# Sequence changes in a minibinder against a Syntrophomonadaceae repressor

The target is a transcriptional repressor from a Syntrophomonadaceae bacterium.

Target sequence: MNKETDGKQRTYRNSRQRQAILTVIQNGHSHLSAEDIYEQVRLVYPRISLGTVYRNLDILSEQGRIHRITFADGKSRFEVADDHHHHLICLLCGSIEDLPQCPMDPEMKQYISETGFQPVKHQFEIYGYCNRCQRRDCCPLHDAKQQL

Starting binder: SPRYVELRVMVELNRDDRLRPGERKPVKARLRFHDLETGEDSEATVDAYLYFDENGRLRLEFIRRQ

Backbone model:
């Protein structure tokens, strides 16, 4: 009839495995190879094959959620396609400024993970009033001599 | 086994709110969790401090409750 019914079951199973793969890449402080990712993911999914890992890496790349990088050693490495989704938004004029670094305390991320939630991505939105919309020395959201 | 989520953190400051260097401002942070397996959304509000660190970078720190 249509392959989307079969794809739904594979997508559900693959979605959990795919999220585990993405989390391994996100938590890595270096660019991980497919083999590195495989070794870490199989601690949770012992029956996962390396072929399945490659297939999910291809899907994640096609979705724009990771980047494949080939280094001088000829091996591909993978990193999260990180968008800076951290914004300061002025409630009066609607201006939006990007925060170049995540405001979240690393201990806060760890605390959330200890409750059983594993964030695979996150974003901050801080709403307030920019300098243009209030006196310069009283706007907490505008660059008040602070680097963002 | 972990529950994989997308997290959105939202803080809203009032018009009279100011954040000066050295100040740790108590705020409420709204956390929205989108569960990637079930598609369910949940939301929590936590107390936090908003401040500029020693390098002038904006930081948000949970106020832990026991």
């Amino acid at each position: 009839m249509n392959k989307e019914t079969d794809g739904k079951q594979r997508t559900y199973r693959n979605s959990r495995q795919r999220q585990a793969i993405l989390t391994v890449i996100q938590n890595g402080h270096s660019h991980l190879s497919a083999e590195d990712i495989y070794e870490q993911v199989r601690l949770v999914y012992p029956r996962i094959s390396l072929g399945t890992v490659y297939r999910n890496l291809d899907i994640l790349s096609e979705q724009g959620r990771i980047h494949r990088i080939t280094f001088a050693d000829g091996k591909s490495r993978f990193e999260v396609a990180d968008d800076h989704h951290h914004h300061l938004i002025c409630l009066l004029c609607g201006s939006i400024e990007d925060l170049p670094q995540c405001p979240m305390d690393p201990e806060m991320k760890q605390y959330i993970s200890e409750t059983g939630f594993q964030p695979v991505k996150h974003q901050f939105e801080i709403y307030g009033y920019c300098n243009r919309c209030q006196r310069r020395d009283c706007c907490p959201l505008h660059d008040a001599k602070q680097q963002l | 086994s972990p529950r994989y989520v997308e997290l959105r953190v939202m803080v809203e400051l009032n018009r009279d709110d100011r954040l000066r260097p050295g100040e740790r401002k108590p705020v409420k942070a709204r956390l929205r969790f989108h569960d990637l397996e079930t598609g369910e959304d949940s939301e929590a509000t936590v107390d936090a401090y908003l401040y500029f660190d020693e390098n002038g970078r904006l930081r948000l720190e949970f106020i832990r409750r026991q």

All structures and effects below were computed from models of the binding interface, not measured.

## 1. R18M/L36M

Binder loop residues R18 and L36 only grazed the target, near D137 and V120 respectively. Swapping both was predicted to be harmless, and the parent sequence stayed. M18 rested against target Q134 and M36 against V120, apparently adding little at these peripheral sites.

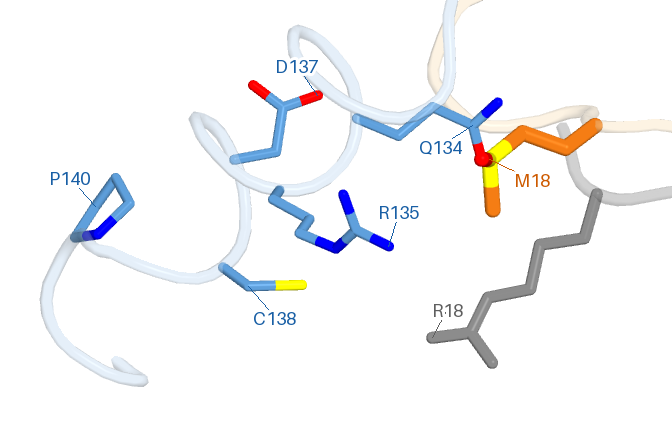
R18M near target Q134 and D137, with the old side chain gray, the new one orange and target residues blue. Dashes in these pictures mark polar contacts in a single prediction; the discussion ignores those that don't recur across predictions.

## 2. Y4P/R18V

Y4, in the binder's first strand, lay against target Q118 and V120, while R18 made only glancing contact. The mutant ranked level with the parent sequence and was set aside. P4 and V18 scarcely reached the target, suggesting that the tyrosine's packing was dispensable.

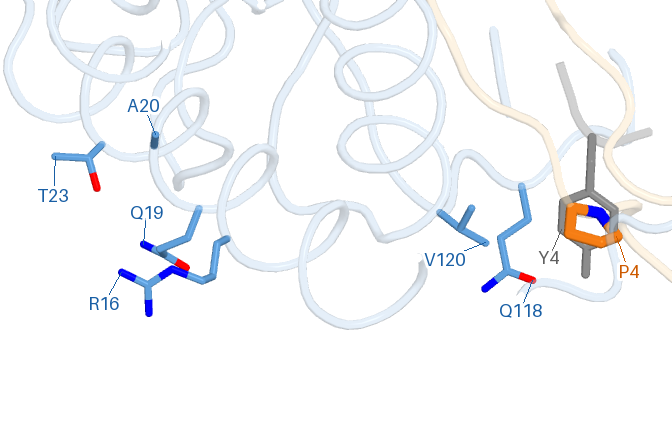
Y4P beside target Q118 and V120.

## 3. V11I/L31R

The binder's V11 made backbone hydrogen bonds to target E125 and Y127; L31, in strand 2, had no consistent partner. This mutant ranked far worse and was dropped. It could not be placed confidently, so contacts offer no explanation, though a charge at position 31 may have disturbed hydrophobic packing.

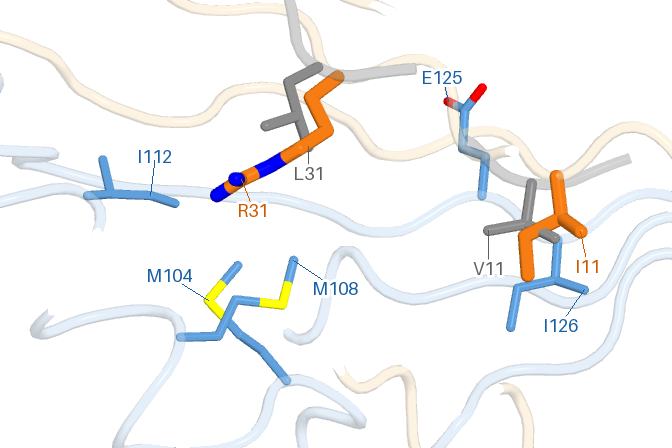
V11I/L31R laid onto the earlier pose, near target M108, I112 and E125.

## 4. E6R/F62H

E6 lay against target K121, and F62, in binder strand 4, against the helix residues M108, Y111 and I112. The calculation showed no real preference, leaving the parent sequence in place. R6 hardly reached K121, while H62 touched target E107, M108 and Y111. Binder L31 also met that helix, perhaps compensating for the more polar ring.

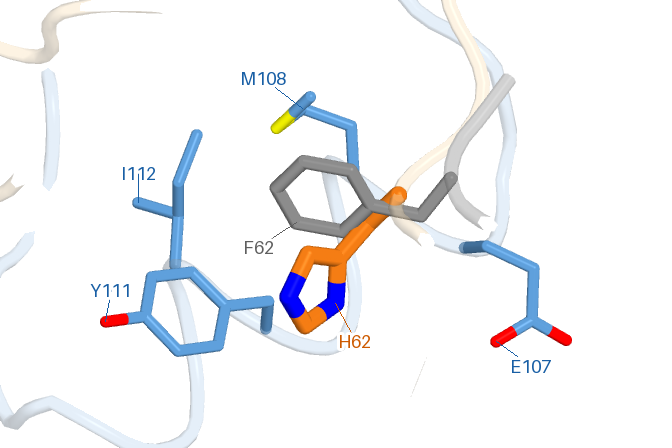
F62H beside target E107, M108, Y111 and I112.

## 5. L13K/R64E

L13 paired its backbone with target Y127 and touched L141. The binder's loop residue R64 leaned on target Y111 and formed a salt bridge with E114. The mutant was predicted to bind worse and was discarded. K13 kept only the backbone pairing and E64 had no stable partner, so lost packing or the lost salt bridge could be responsible.

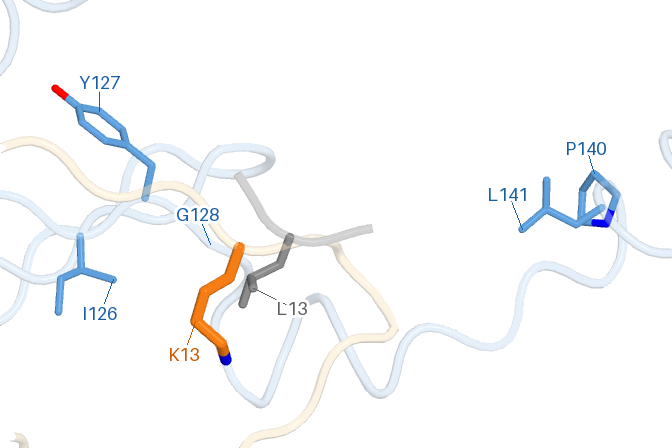
L13K near target Y127 and L141.

## 6. L58F/R59Q

In binder strand 4, L58 touched target L99 and R59 hydrogen-bonded to the backbone of target C102. The ranking hardly moved, and neither swap was kept. F58 spread across target L88, L99 and I126, while Q59 only brushed P103. Broader packing may have offset the missing hydrogen bond.

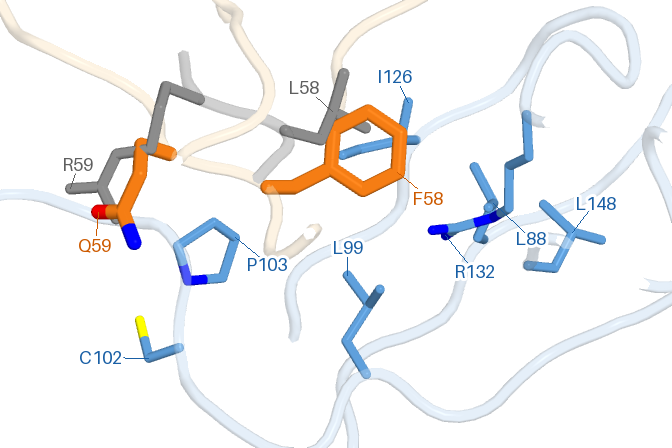
L58F/R59Q near target L88, L99, C102 and I126.

## 7. A44R/R57N

A44, in binder strand 3, had no regular target contact, whereas R57 lay against target Q101 and hydrogen-bonded to it. The pair was predicted to be helpful and became the parent sequence. N57 preserved both interactions, R44 reached target T115, and binder L31 and V46 met target Y111. Wider coverage of that helix is a plausible reason, although neither swap was tested alone.

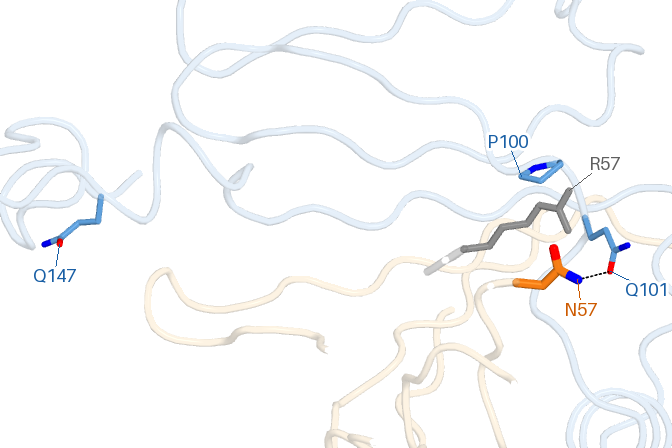
R57N beside target P100 and Q101.

## 8. V5D/L13Y

V5 sat against target F117 and P119, with backbone bonds to Q118 and V120; L13 paired with target Y127. The calculation strongly disfavored this mutant, which was dropped. The backbone bonds survived, but D5 lost P119 and Y13 added nothing. A carboxylate probably suits that hydrophobic patch poorly, though the tyrosine may share the cost.

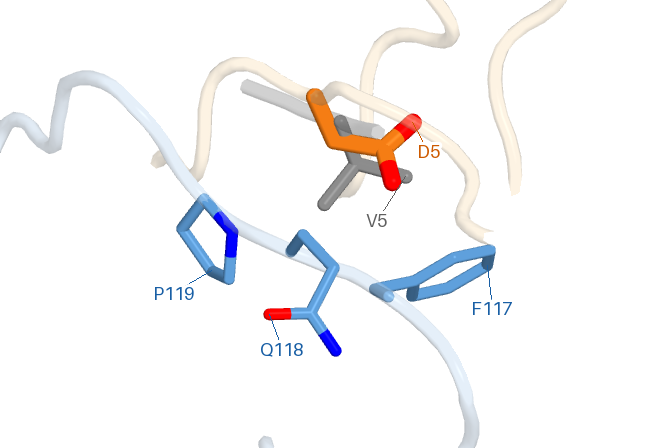
V5D beside target F117 and P119.

## 9. V5H/V9L

V5 covered target F117 and P119, while V9, further along strand 1, touched target F124 and paired with Q123 and E125. Predicted binding was much worse, so the parent sequence stood. L9 additionally reached target M104 and M108, but H5, like aspartate, lost P119. That repeated loss suggests a preference for a compact hydrophobic residue at position 5, without clearing L9.

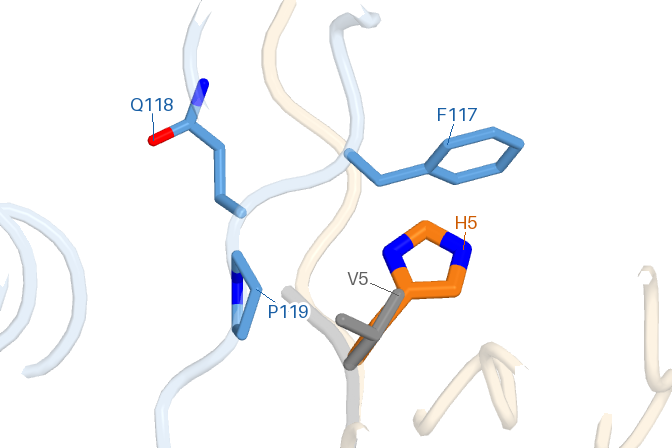
V5H near target F117 and P119, with the old binder laid onto the new pose.

## 10. L7V/L31Y

L7 contacted target I112, P119 and H122, and binder L31 now lay against target Y111 and I112. The mutant ranked worse and was not retained. The shorter V7 no longer reached I112, and Y31 traded Y111 for M108. The leucines probably fitted this helix face better.

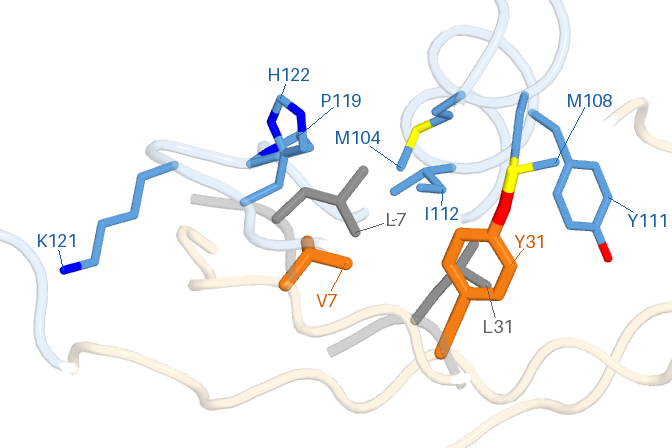
L7V/L31Y near target M108, Y111, I112 and P119.

## 11. L58I/L60M

L58 touched target L99 and I126. L60 rested against target P103, M108 and F124, with backbone bonds to P103 and D105. This mutant was predicted to bind better, and both swaps were carried forward. M60 kept the same partners and I58 retained only L99, so the contacts do not explain the gain; flexible methionine may simply fit more snugly.

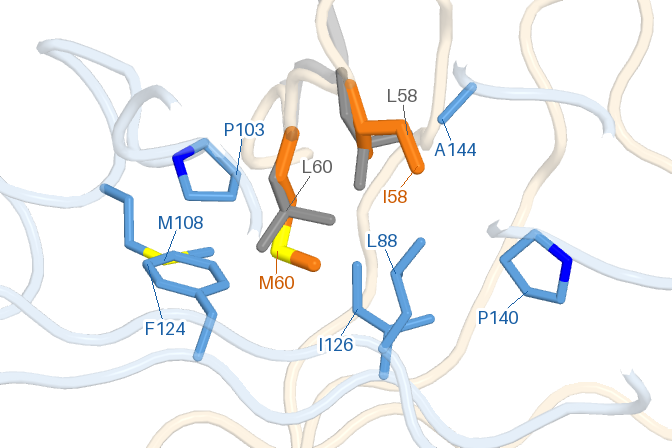
L58I/L60M among target L88, P103, M108 and F124.

## 12. V9M/L13F

V9 touched target F124, and L13 held target Y127 through its backbone. Enlarging both was predicted to be harmful, and the mutant was dropped. M9 added target M104 and F13 added I126, while binder I58 shifted from L99 to I126. The extra bulk may have crowded the interface, but the contacts show no clear cause.

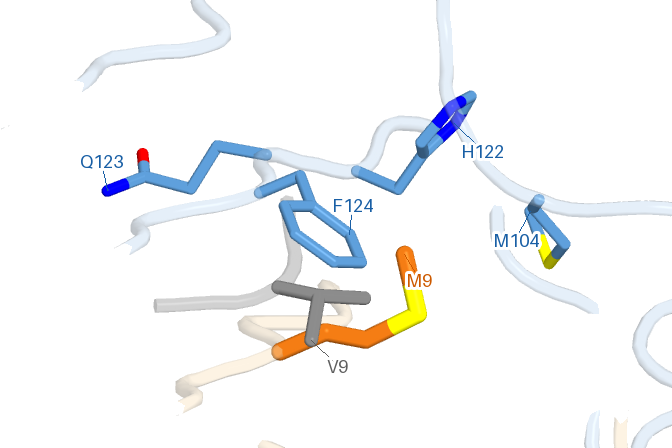
V9M near target M104 and F124.

## 13. R8E/L19M

R8, in strand 1, touched target Q123 and formed a salt bridge with E125; L19, in a binder loop, had no steady partner. The swaps were predicted to be harmless but were not adopted. E8 sat near the like-charged E125 and M19 remained unengaged, suggesting that this salt bridge was not essential.

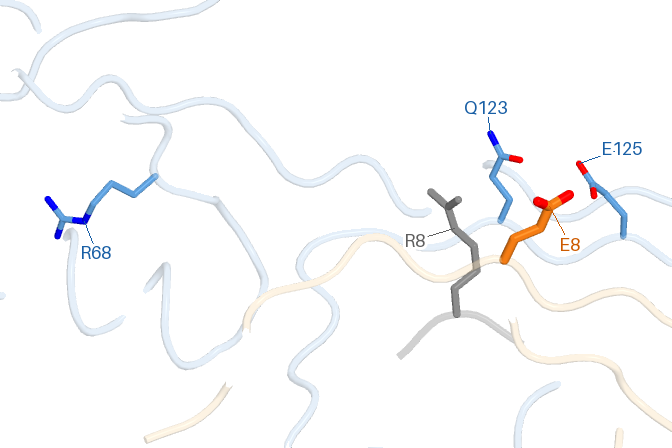
R8E beside target Q123 and E125.

## 14. V11A/I58L

V11 paired through its backbone with target E125 and Y127, and I58 touched target L99. The mutant ranked about the same, so the parent sequence remained. A11 kept the pairing, which needs no particular side chain, and L58 regained target I126. Tolerance of this reversion hints that M60 drove the gain in mutant 11.

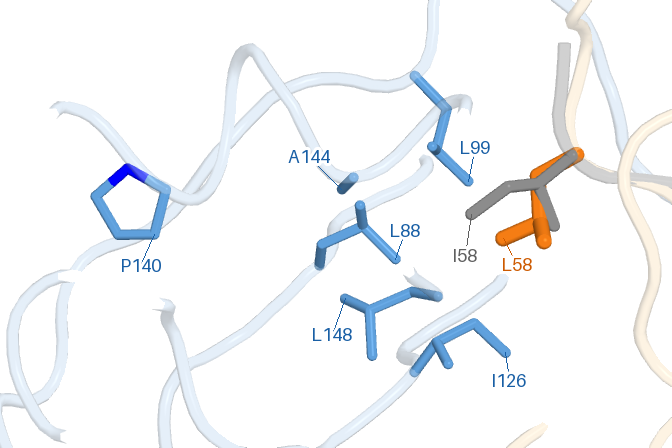
I58L near target L88, L99 and I126.

## 15. R8E/N57M

R8 bridged to target E125, and N57 lay against target Q101. The calculation disfavored this combination, and it was discarded. E8 again faced a like charge, while M57 left Q101 for P100. Since R8E was tolerated in mutant 13, methionine is the likelier cause, perhaps suiting the glutamine less well than a polar residue.

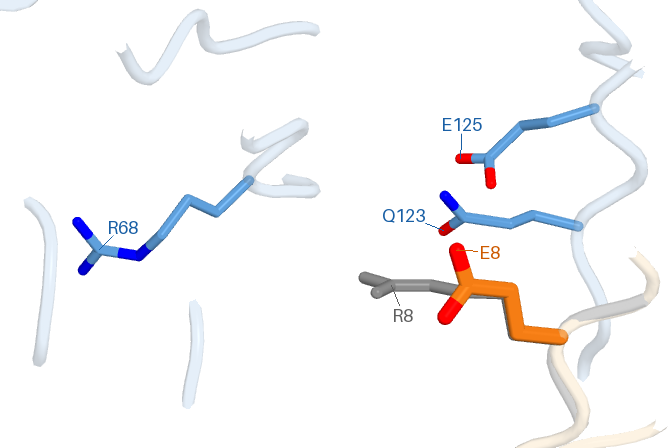
R8E near target R68, Q123 and E125.

## 16. F52Y/F62Y

F52, in binder strand 3, had no persistent target contact. F62 lay against target E107, M108 and Y111, with a backbone bond to D105. The mutant ranked better, and both tyrosines were kept. Y52 stayed unengaged and Y62 kept the same partners, while binder R59 gained a bond to the backbone of target P103. Strand 4 may have settled more favorably, but neither hydroxyl had an evident role.

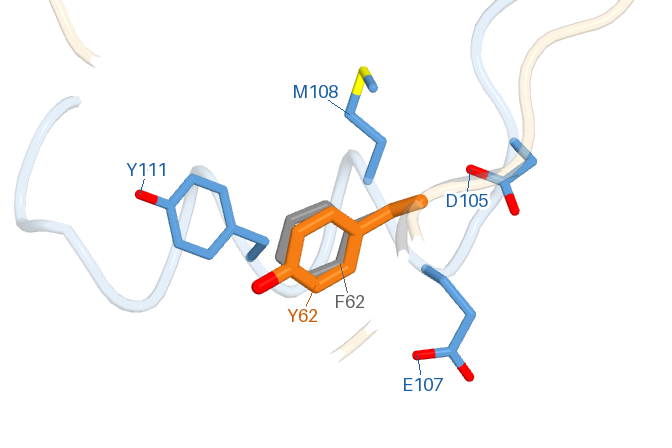
F62Y beside target D105, E107, M108 and Y111.

## What the predictions favor

The best design carried A44R/F52Y/R57N/L58I/L60M/F62Y and ranked far better than the start, with a confidently modelled interface.

Final binder: SPRYVELRVMVELNRDDRLRPGERKPVKARLRFHDLETGEDSERTVDAYLYYDENGNIRMEYIRRQ

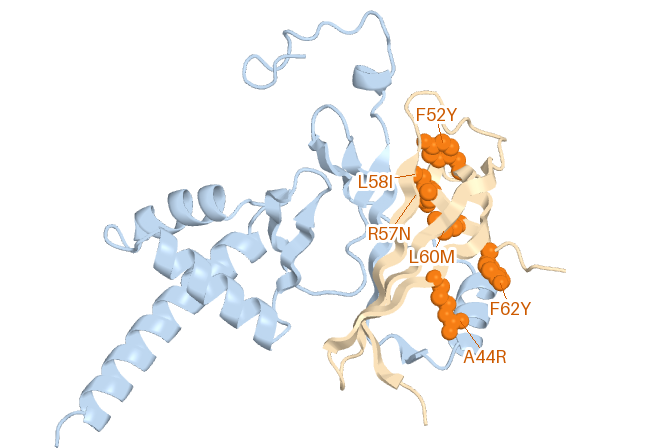
The final complex, with the target pale blue, the binder pale orange and side chains that differ from the start as orange spheres.

The predictions favor a binder whose first strand pairs backbone to backbone along target G116 to Y127, while strand 4 bonds to P103 and D105. Compact hydrophobic side chains suit the packing: binder V5 against target F117 and P119, V9 against F124, L7 and L31 against I112, and M60 against P103, M108 and F124. Position 58 accepts several hydrophobic residues, and position 62 suits a ring against target M108 and Y111.

Around the rim, the calculation favors polar reach: binder R44 to target Y111 and T115, N57 to Q101, and R64 to E114. Binder positions 4, 6, 8, 18, 19 and 36 appear more forgiving.

Because swaps came in pairs, the cautions are inferences. The predictions argue against polar residues at binder position 5, extra bulk at 9, 13 or 31, shortening L7, methionine at 57 and reversing the charge at 64.